# Fitting an antibody to a WGR domain-containing protein

A tryptophan, with its broad, flat ring, sat on one strand of the binding site, among small hydrophobic side chains and a few charged ones. The target was a WGR domain-containing protein from Streptosporangiaceae, possibly a single domain of it, and the binder was an antibody Fv. All structures and binding effects described here were computed, not measured.

Target sequence: MVRAIGWELHYRDASANSNKVYRVIVTHRLLITNYAKYGALGQFQFQALPSLAQVRDRAVRITTEKERKGYRASRPVTEFEIALDDYSEVCDGDQGVQRHVRQRILDNLLAAAPELTHD

Starting heavy and light chains: VH: EVQLQQSGPELVKPGASVKMSCKASGYTFTRSWMHWVKQKPGQGLEWIGFIIIEYGITKYNEKFKGKATLTSDKSSSTAYMELSSLTSKDSAVYYCARQYGSYRGLDYWGQGTTLTVSS VL: DVLMTQTPLSLPVSLGDQASISCRSSQSDPNNNRTMYLEWYLQKPGQSPKLLIYKASNRFSGVPDRFSGSGSGTDFTLKISRVEAEDLGVYYCFQRWQFPPTFGGGTKLEIK

Numbering runs sequentially along each chain, without an antibody scheme. Binder residues are marked heavy-chain or light-chain, and all others belong to the target.

At the start, heavy-chain CDR-H2 lay against Ile5, the tryptophan Trp7, and Val26 through His28. Heavy-chain Trp33 and Phe50 rested on Val77. Each mutant was built on the working design, the best so far, and compared with it.

## CDR-H2 and the light-chain edge

The first mutant combined heavy-chain I57L with light-chain N31D. Heavy-chain Ile57 had packed against Ile5, Trp7 and Arg56, and light-chain Asn31, in CDR-L1, had hydrogen-bonded to Tyr38. With these swaps, the complex was predicted to stay about as stable as before, and the working design was unchanged. The leucine kept Trp7 and Arg56 but lost Ile5, while the aspartate only grazed Arg75. Heavy-chain Glu54 gained a salt bridge to Arg3, so gains and losses may have canceled.

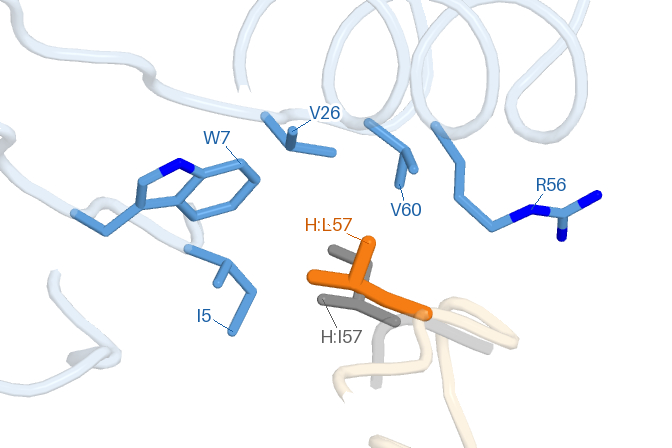
Heavy-chain I57L, with the old side chain in gray, the new one in orange, and target Ile5, Trp7, Val26, Arg56 and Val60 in blue. The close-ups each come from a single predicted structure, whose polar contacts are dashed; the text goes by what most predictions agree on, which may be fewer bonds.

Light-chain F99E replaced a CDR-L3 phenylalanine that leaned on Ala73. Given this swap, the model expected essentially unaltered binding, and it was not kept. The glutamate still lay against Ala73, suggesting that so small a partner did not need an aromatic ring.

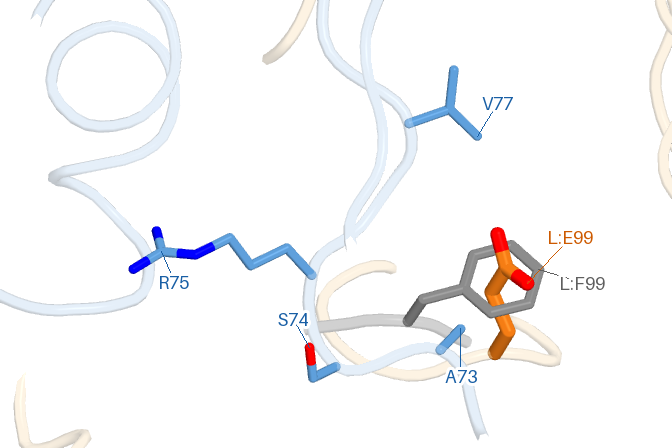
Light-chain F99E beside target Ala73, Ser74, Arg75 and Val77.

Heavy-chain E54T changed a CDR-H2 glutamate that packed against His28 and hydrogen-bonded to it, while lying near the similarly charged Glu79. Carrying this swap, the binder was predicted to attach far less firmly. No reliable bound arrangement emerged. Threonine is short and uncharged, and losing the reach to His28 may have outweighed any relief from repulsion.

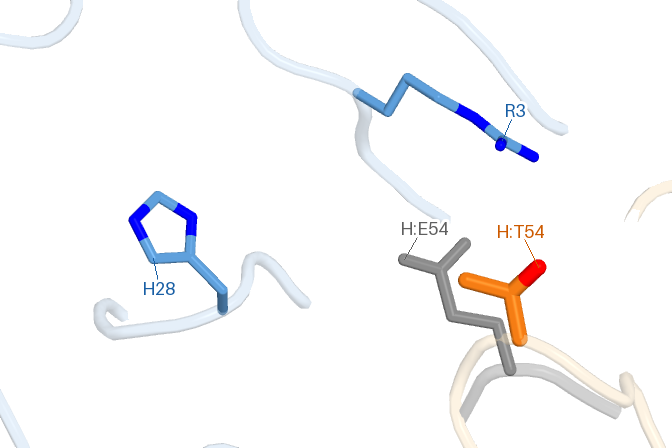
Heavy-chain E54T with target Arg3 and His28.

Heavy-chain I52F/Y103E altered two loops. Heavy-chain Ile52 in CDR-H2 had touched Ile5, and heavy-chain Tyr103 in CDR-H3 had rested on Pro114. For this variant, the predicted affinity declined sharply, and the binder could not be placed with confidence. A phenylalanine might have crowded Ile5, or a glutamate might have been a poor substitute for a ring against proline. The pair could not distinguish these explanations.

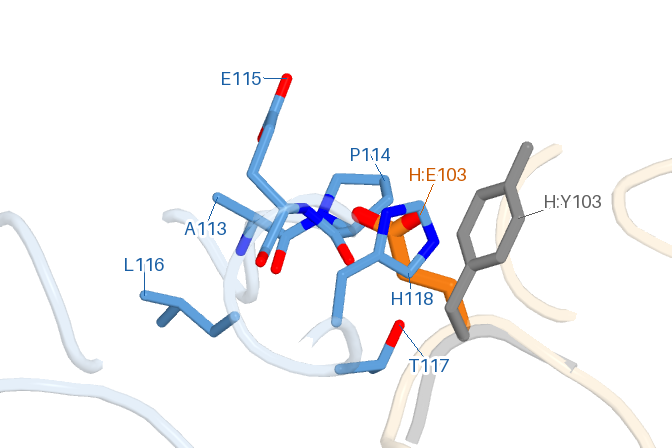
Heavy-chain Y103E, overlaid on the earlier pose, beside target Ala113 through His118.

## Around Pro76 and Val77

Light-chain N33K/W97F involved two peripheral residues. Light-chain Asn33 in CDR-L1 had no consistent partner, and light-chain Trp97 in CDR-L3 only brushed Pro76. For the binder carrying both swaps, the modelled association was favored over that of the working design, so this mutant took its place.

Neither new side chain gained a contact, but the binder shifted. Heavy-chain Trp33 now packed against Thr78 and Leu116, and heavy-chain Glu54 formed a salt bridge with Arg3. The benefit was probably indirect, perhaps because a smaller ring let the binder settle differently, though neither swap was tested alone.

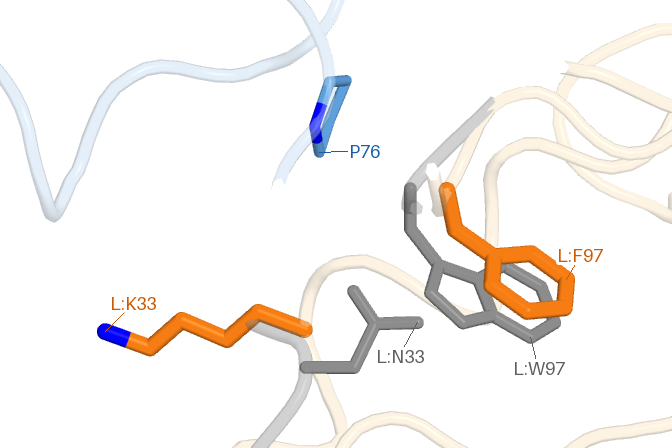
Light-chain N33K/W97F, with target Pro76.

The next mutant paired heavy-chain K59P with light-chain R34H. Heavy-chain Lys59 in CDR-H2 had lain across Trp7 and Val77, while light-chain Arg34 in CDR-L1 sat near another positive charge, Arg75. Owing to these swaps, the predicted complex weakened greatly. Neither replacement held a contact, and the repositioned binder lost the packing of heavy-chain Ile57 on Ile5. Proline lacks lysine's reach and constrains the backbone, which made it a plausible cause, although the histidine may have contributed.

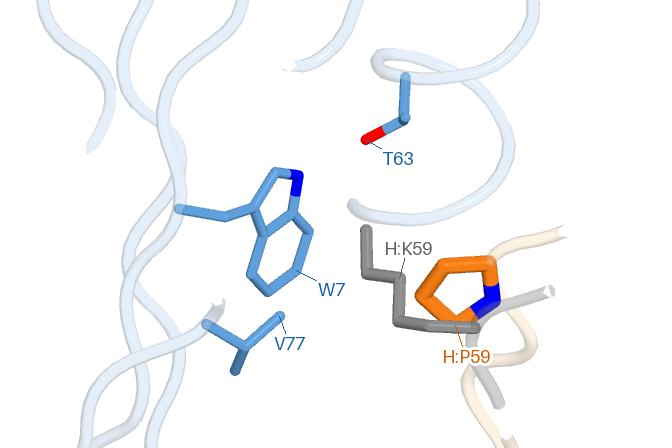
Heavy-chain K59P with target Trp7, Thr63 and Val77.

## CDR-H3 and the Ile5 patch

Heavy-chain G101F added a ring to CDR-H3 where glycine had just skimmed Leu116. Given this swap, the model expected diminished binding. The phenylalanine made only glancing contact with His118 and Asp119. Light-chain Lys55 gained a salt bridge to Glu115, but heavy-chain Trp33 lost Thr78 and Leu116, and heavy-chain Tyr103 lost a backbone hydrogen bond to Glu115. The added bulk seemed to disturb its neighbors without finding a pocket.

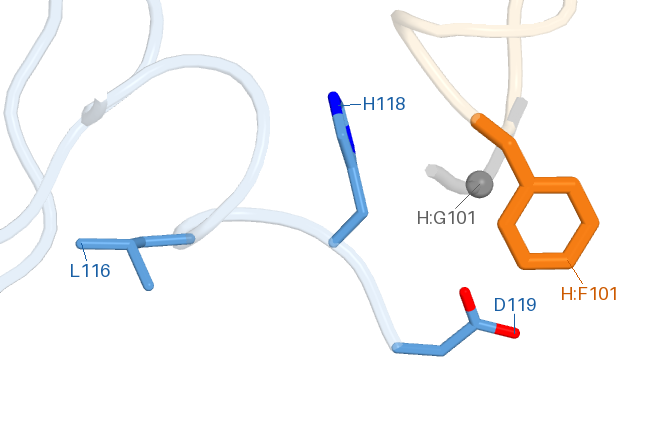
Heavy-chain G101F with target Leu116, His118 and Asp119.

Heavy-chain I52E put an acid in place of the isoleucine that packed against Ile5. Carrying it, the binder was expected to attach much less firmly. The pose moved, leaving the glutamate faintly touching Cys91 and heavy-chain Trp33 without Thr78 or Leu116. Burying a charge against a hydrocarbon side chain is costly, which probably explained the move.

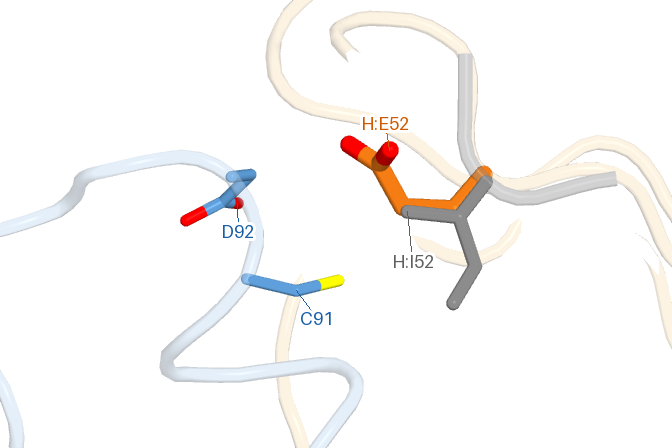
Heavy-chain I52E, with the old binder overlaid on the new pose, near target Cys91 and Asp92.

Heavy-chain Q99E changed a CDR-H3 glutamine that lightly touched Pro114, Glu115 and Leu116. For this variant, the computed affinity fell steeply, and no dependable pose was found. Glutamate has nearly the same shape, but it adds a charge and cannot donate the amide's hydrogen bonds. Repulsion from Glu115 or disruption of the loop was possible, though such faint contacts could not settle the matter.

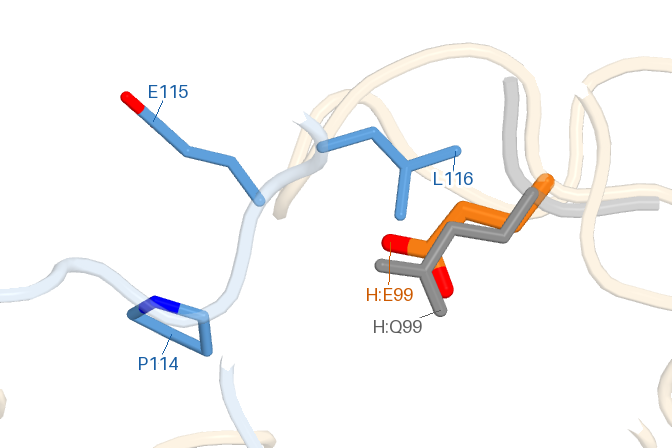
Heavy-chain Q99E, overlaid on the earlier pose, with target Pro114, Glu115 and Leu116.

## The hollow between Ile5 and Leu52

Heavy-chain Y55R was combined with light-chain F97Y. Heavy-chain Tyr55 in CDR-H2 had nestled among Ile5, Val26, Thr27, His28 and Leu52, with a backbone hydrogen bond to Arg56. Light-chain Phe97 had only grazed Pro76. For the binder carrying both swaps, the predicted association was strongly disfavored relative to the working design. No credible pose remained. Suspicion fell on the arginine because it replaced the more extensively packed residue.

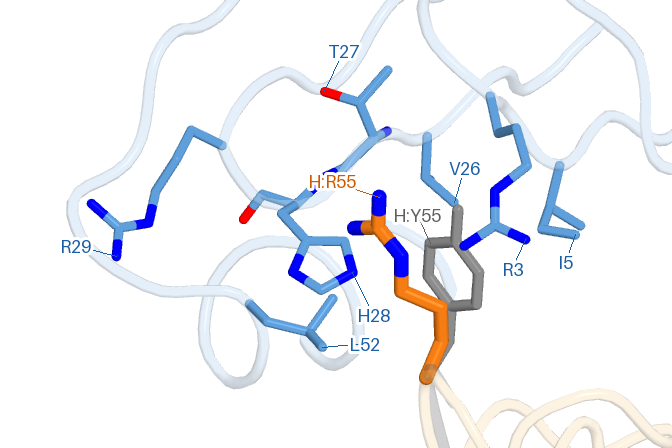
Heavy-chain Y55R from the double mutant, overlaid on the earlier pose, among target Arg3, Ile5, Val26 through Arg29, and Leu52.

Heavy-chain Y55R was then made alone, replacing the same enclosed tyrosine. Owing to this single swap, the modelled complex weakened severely, again without a trustworthy pose. The arginine was therefore sufficient for the loss, and the effect of light-chain F97Y remained unknown. A flexible, positive side chain probably suited neither the largely hydrophobic hollow nor nearby Arg3 and Arg56.

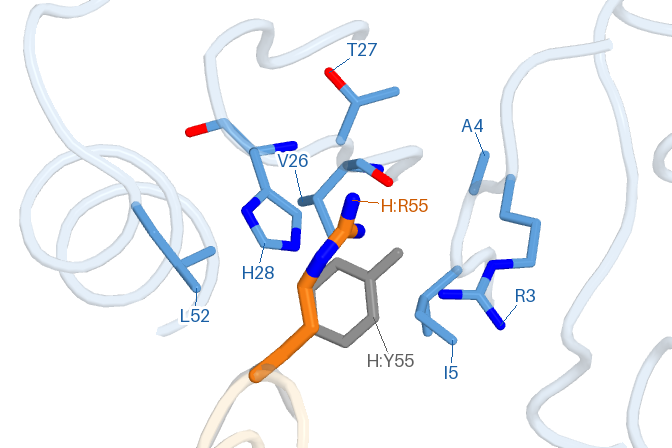
Heavy-chain Y55R alone, overlaid on the earlier pose, with target Arg3 through Ile5, Val26 through His28, and Leu52.

## Where CDR-H3 meets CDR-L3

Heavy-chain Q99S came with light-chain Q98V. The heavy-chain glutamine had brushed Pro114 through Leu116, and the light-chain one Ser74 and Pro76. Given these swaps, the model expected greatly diminished binding and could not settle on a pose. The sparse contacts did not explain this. Serine brings no charge, so repulsion could not account for both mutants at heavy-chain position 99. The glutamine may have supported the loop, although the valine could also have been responsible here.

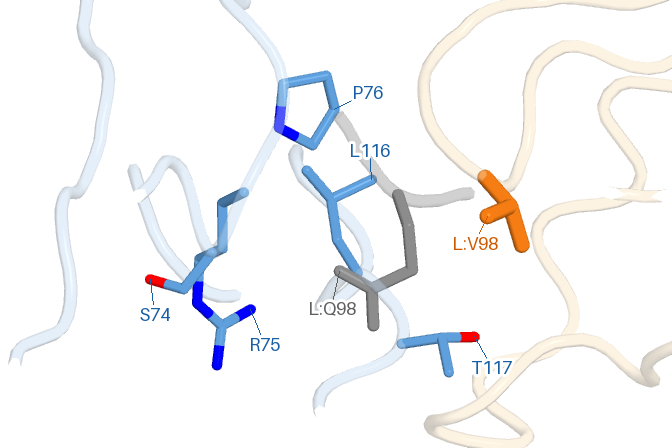
Light-chain Q98V with target Ser74, Arg75, Pro76, Leu116 and Thr117.

Heavy-chain Y100F with light-chain F99Y removed a hydroxyl from one ring and added one to another. Heavy-chain Tyr100 had packed against Asp119, and light-chain Phe99 against Ala73. Carrying both swaps, the binder was predicted to hold far less firmly.

The new phenylalanine had no stable partner, while the new tyrosine packed on Pro76 and hydrogen-bonded to the Val77 backbone. Heavy-chain Trp33 traded Thr78 and Leu116 for Glu79. These new contacts apparently accompanied a poorer overall fit, for which neither swap could be singled out.

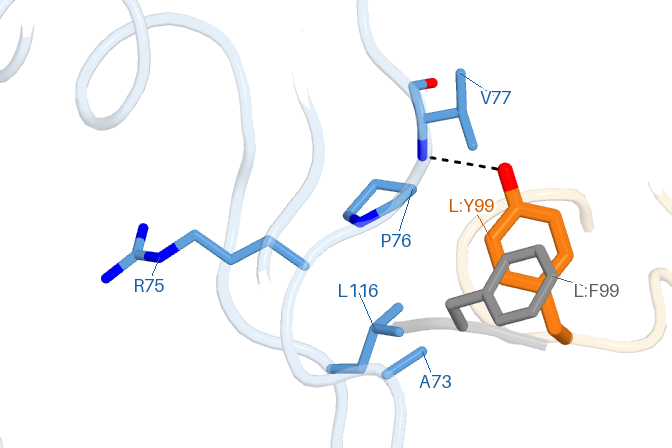
Light-chain F99Y with target Ala73, Arg75, Pro76, Val77 and Leu116.

## The face of Trp7

Heavy-chain K59F replaced the lysine that spanned Trp7 and Val77. For this variant, the predicted affinity improved, and it became the working design, retaining light-chain N33K/W97F.

The phenylalanine touched the same two residues, probably covering them better with a rigid, uncharged ring than lysine had with its flexible chain. As the binder shifted, heavy-chain Trp33 gained Ile5 and released Leu116. Heavy-chain Tyr55 reached Val55 and hydrogen-bonded to the His28 backbone. Heavy-chain Glu54 lost its own hydrogen bond to His28 but also moved clear of Glu79.

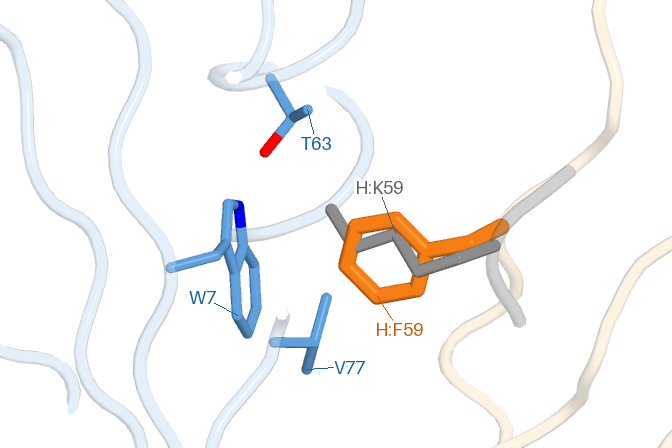
Heavy-chain K59F with target Trp7, Thr63 and Val77.

## The light-chain rim

Light-chain K33R/R96K exchanged one positive side chain for another at two positions. Light-chain Lys33 now skimmed Pro114, and light-chain Arg96 in CDR-L3 skimmed Pro76. For the binder carrying these swaps, the computed association was heavily disfavored relative to the working design. The new arginine had no lasting contact, and the new lysine still grazed Pro76. Across the shifted interface, heavy-chain Tyr55 lost Val55 and heavy-chain Ile57 lost Val26. Preserving charge had not preserved the pose, for reasons the local contacts left unclear.

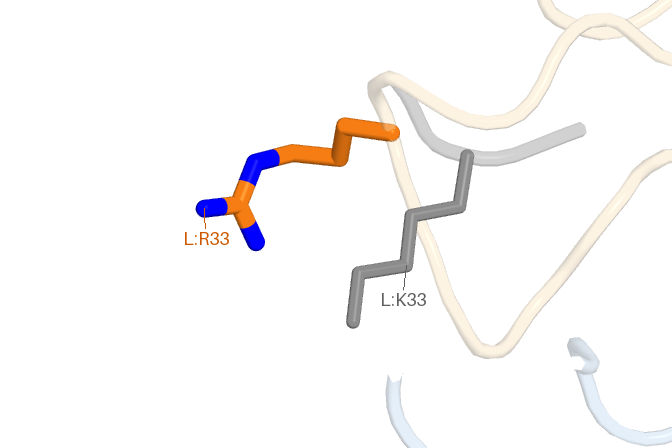
Light-chain K33R, with the old binder overlaid on the new pose and no target residue near enough to draw.

## The assembled interface

The best design carried heavy-chain K59F and light-chain N33K/W97F. It was predicted to bind far better than the starting antibody, with a confidently modelled interface.

Final heavy and light chains: VH: EVQLQQSGPELVKPGASVKMSCKASGYTFTRSWMHWVKQKPGQGLEWIGFIIIEYGITFYNEKFKGKATLTSDKSSSTAYMELSSLTSKDSAVYYCARQYGSYRGLDYWGQGTTLTVSS VL: DVLMTQTPLSLPVSLGDQASISCRSSQSDPNNKRTMYLEWYLQKPGQSPKLLIYKASNRFSGVPDRFSGSGSGTDFTLKISRVEAEDLGVYYCFQRFQFPPTFGGGTKLEIK

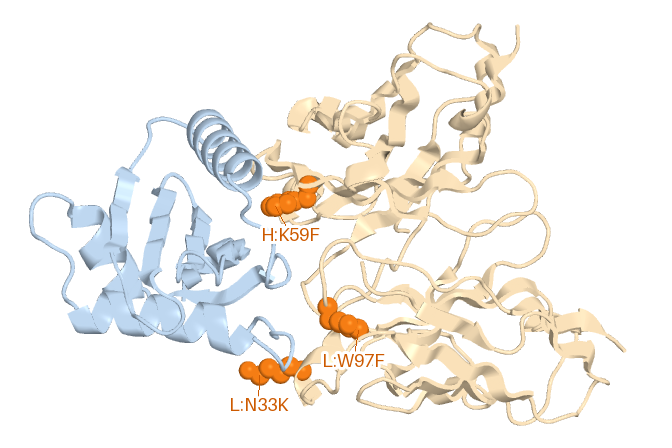
The whole final complex, with the target in pale blue, the binder in pale orange, and side chains that differ from the start as orange spheres.

The predictions favored a hydrophobic core built around CDR-H2. They called for tyrosine at heavy-chain position 55 in the hollow lined by Ile5, Val26, His28, Leu52 and Val55, and for phenylalanine at heavy-chain position 59 against Trp7 and Val77. Aliphatic side chains suited heavy-chain positions 52 and 57, while heavy-chain Trp33 and Phe50 helped cover Val77. At the edge, heavy-chain Glu54, paired with Arg3, was preferred to threonine.

In the light chain, the predictions favored Lys33 and Phe97 as a pair, apparently through their effect on the pose, and tolerated glutamate at position 99 in the starting design. They argued against glutamate at heavy-chain position 52, arginine at heavy-chain position 55 and a bulky ring at heavy-chain position 101. They also favored keeping heavy-chain Gln99, whose slight contact with the target understated how sensitive the position was.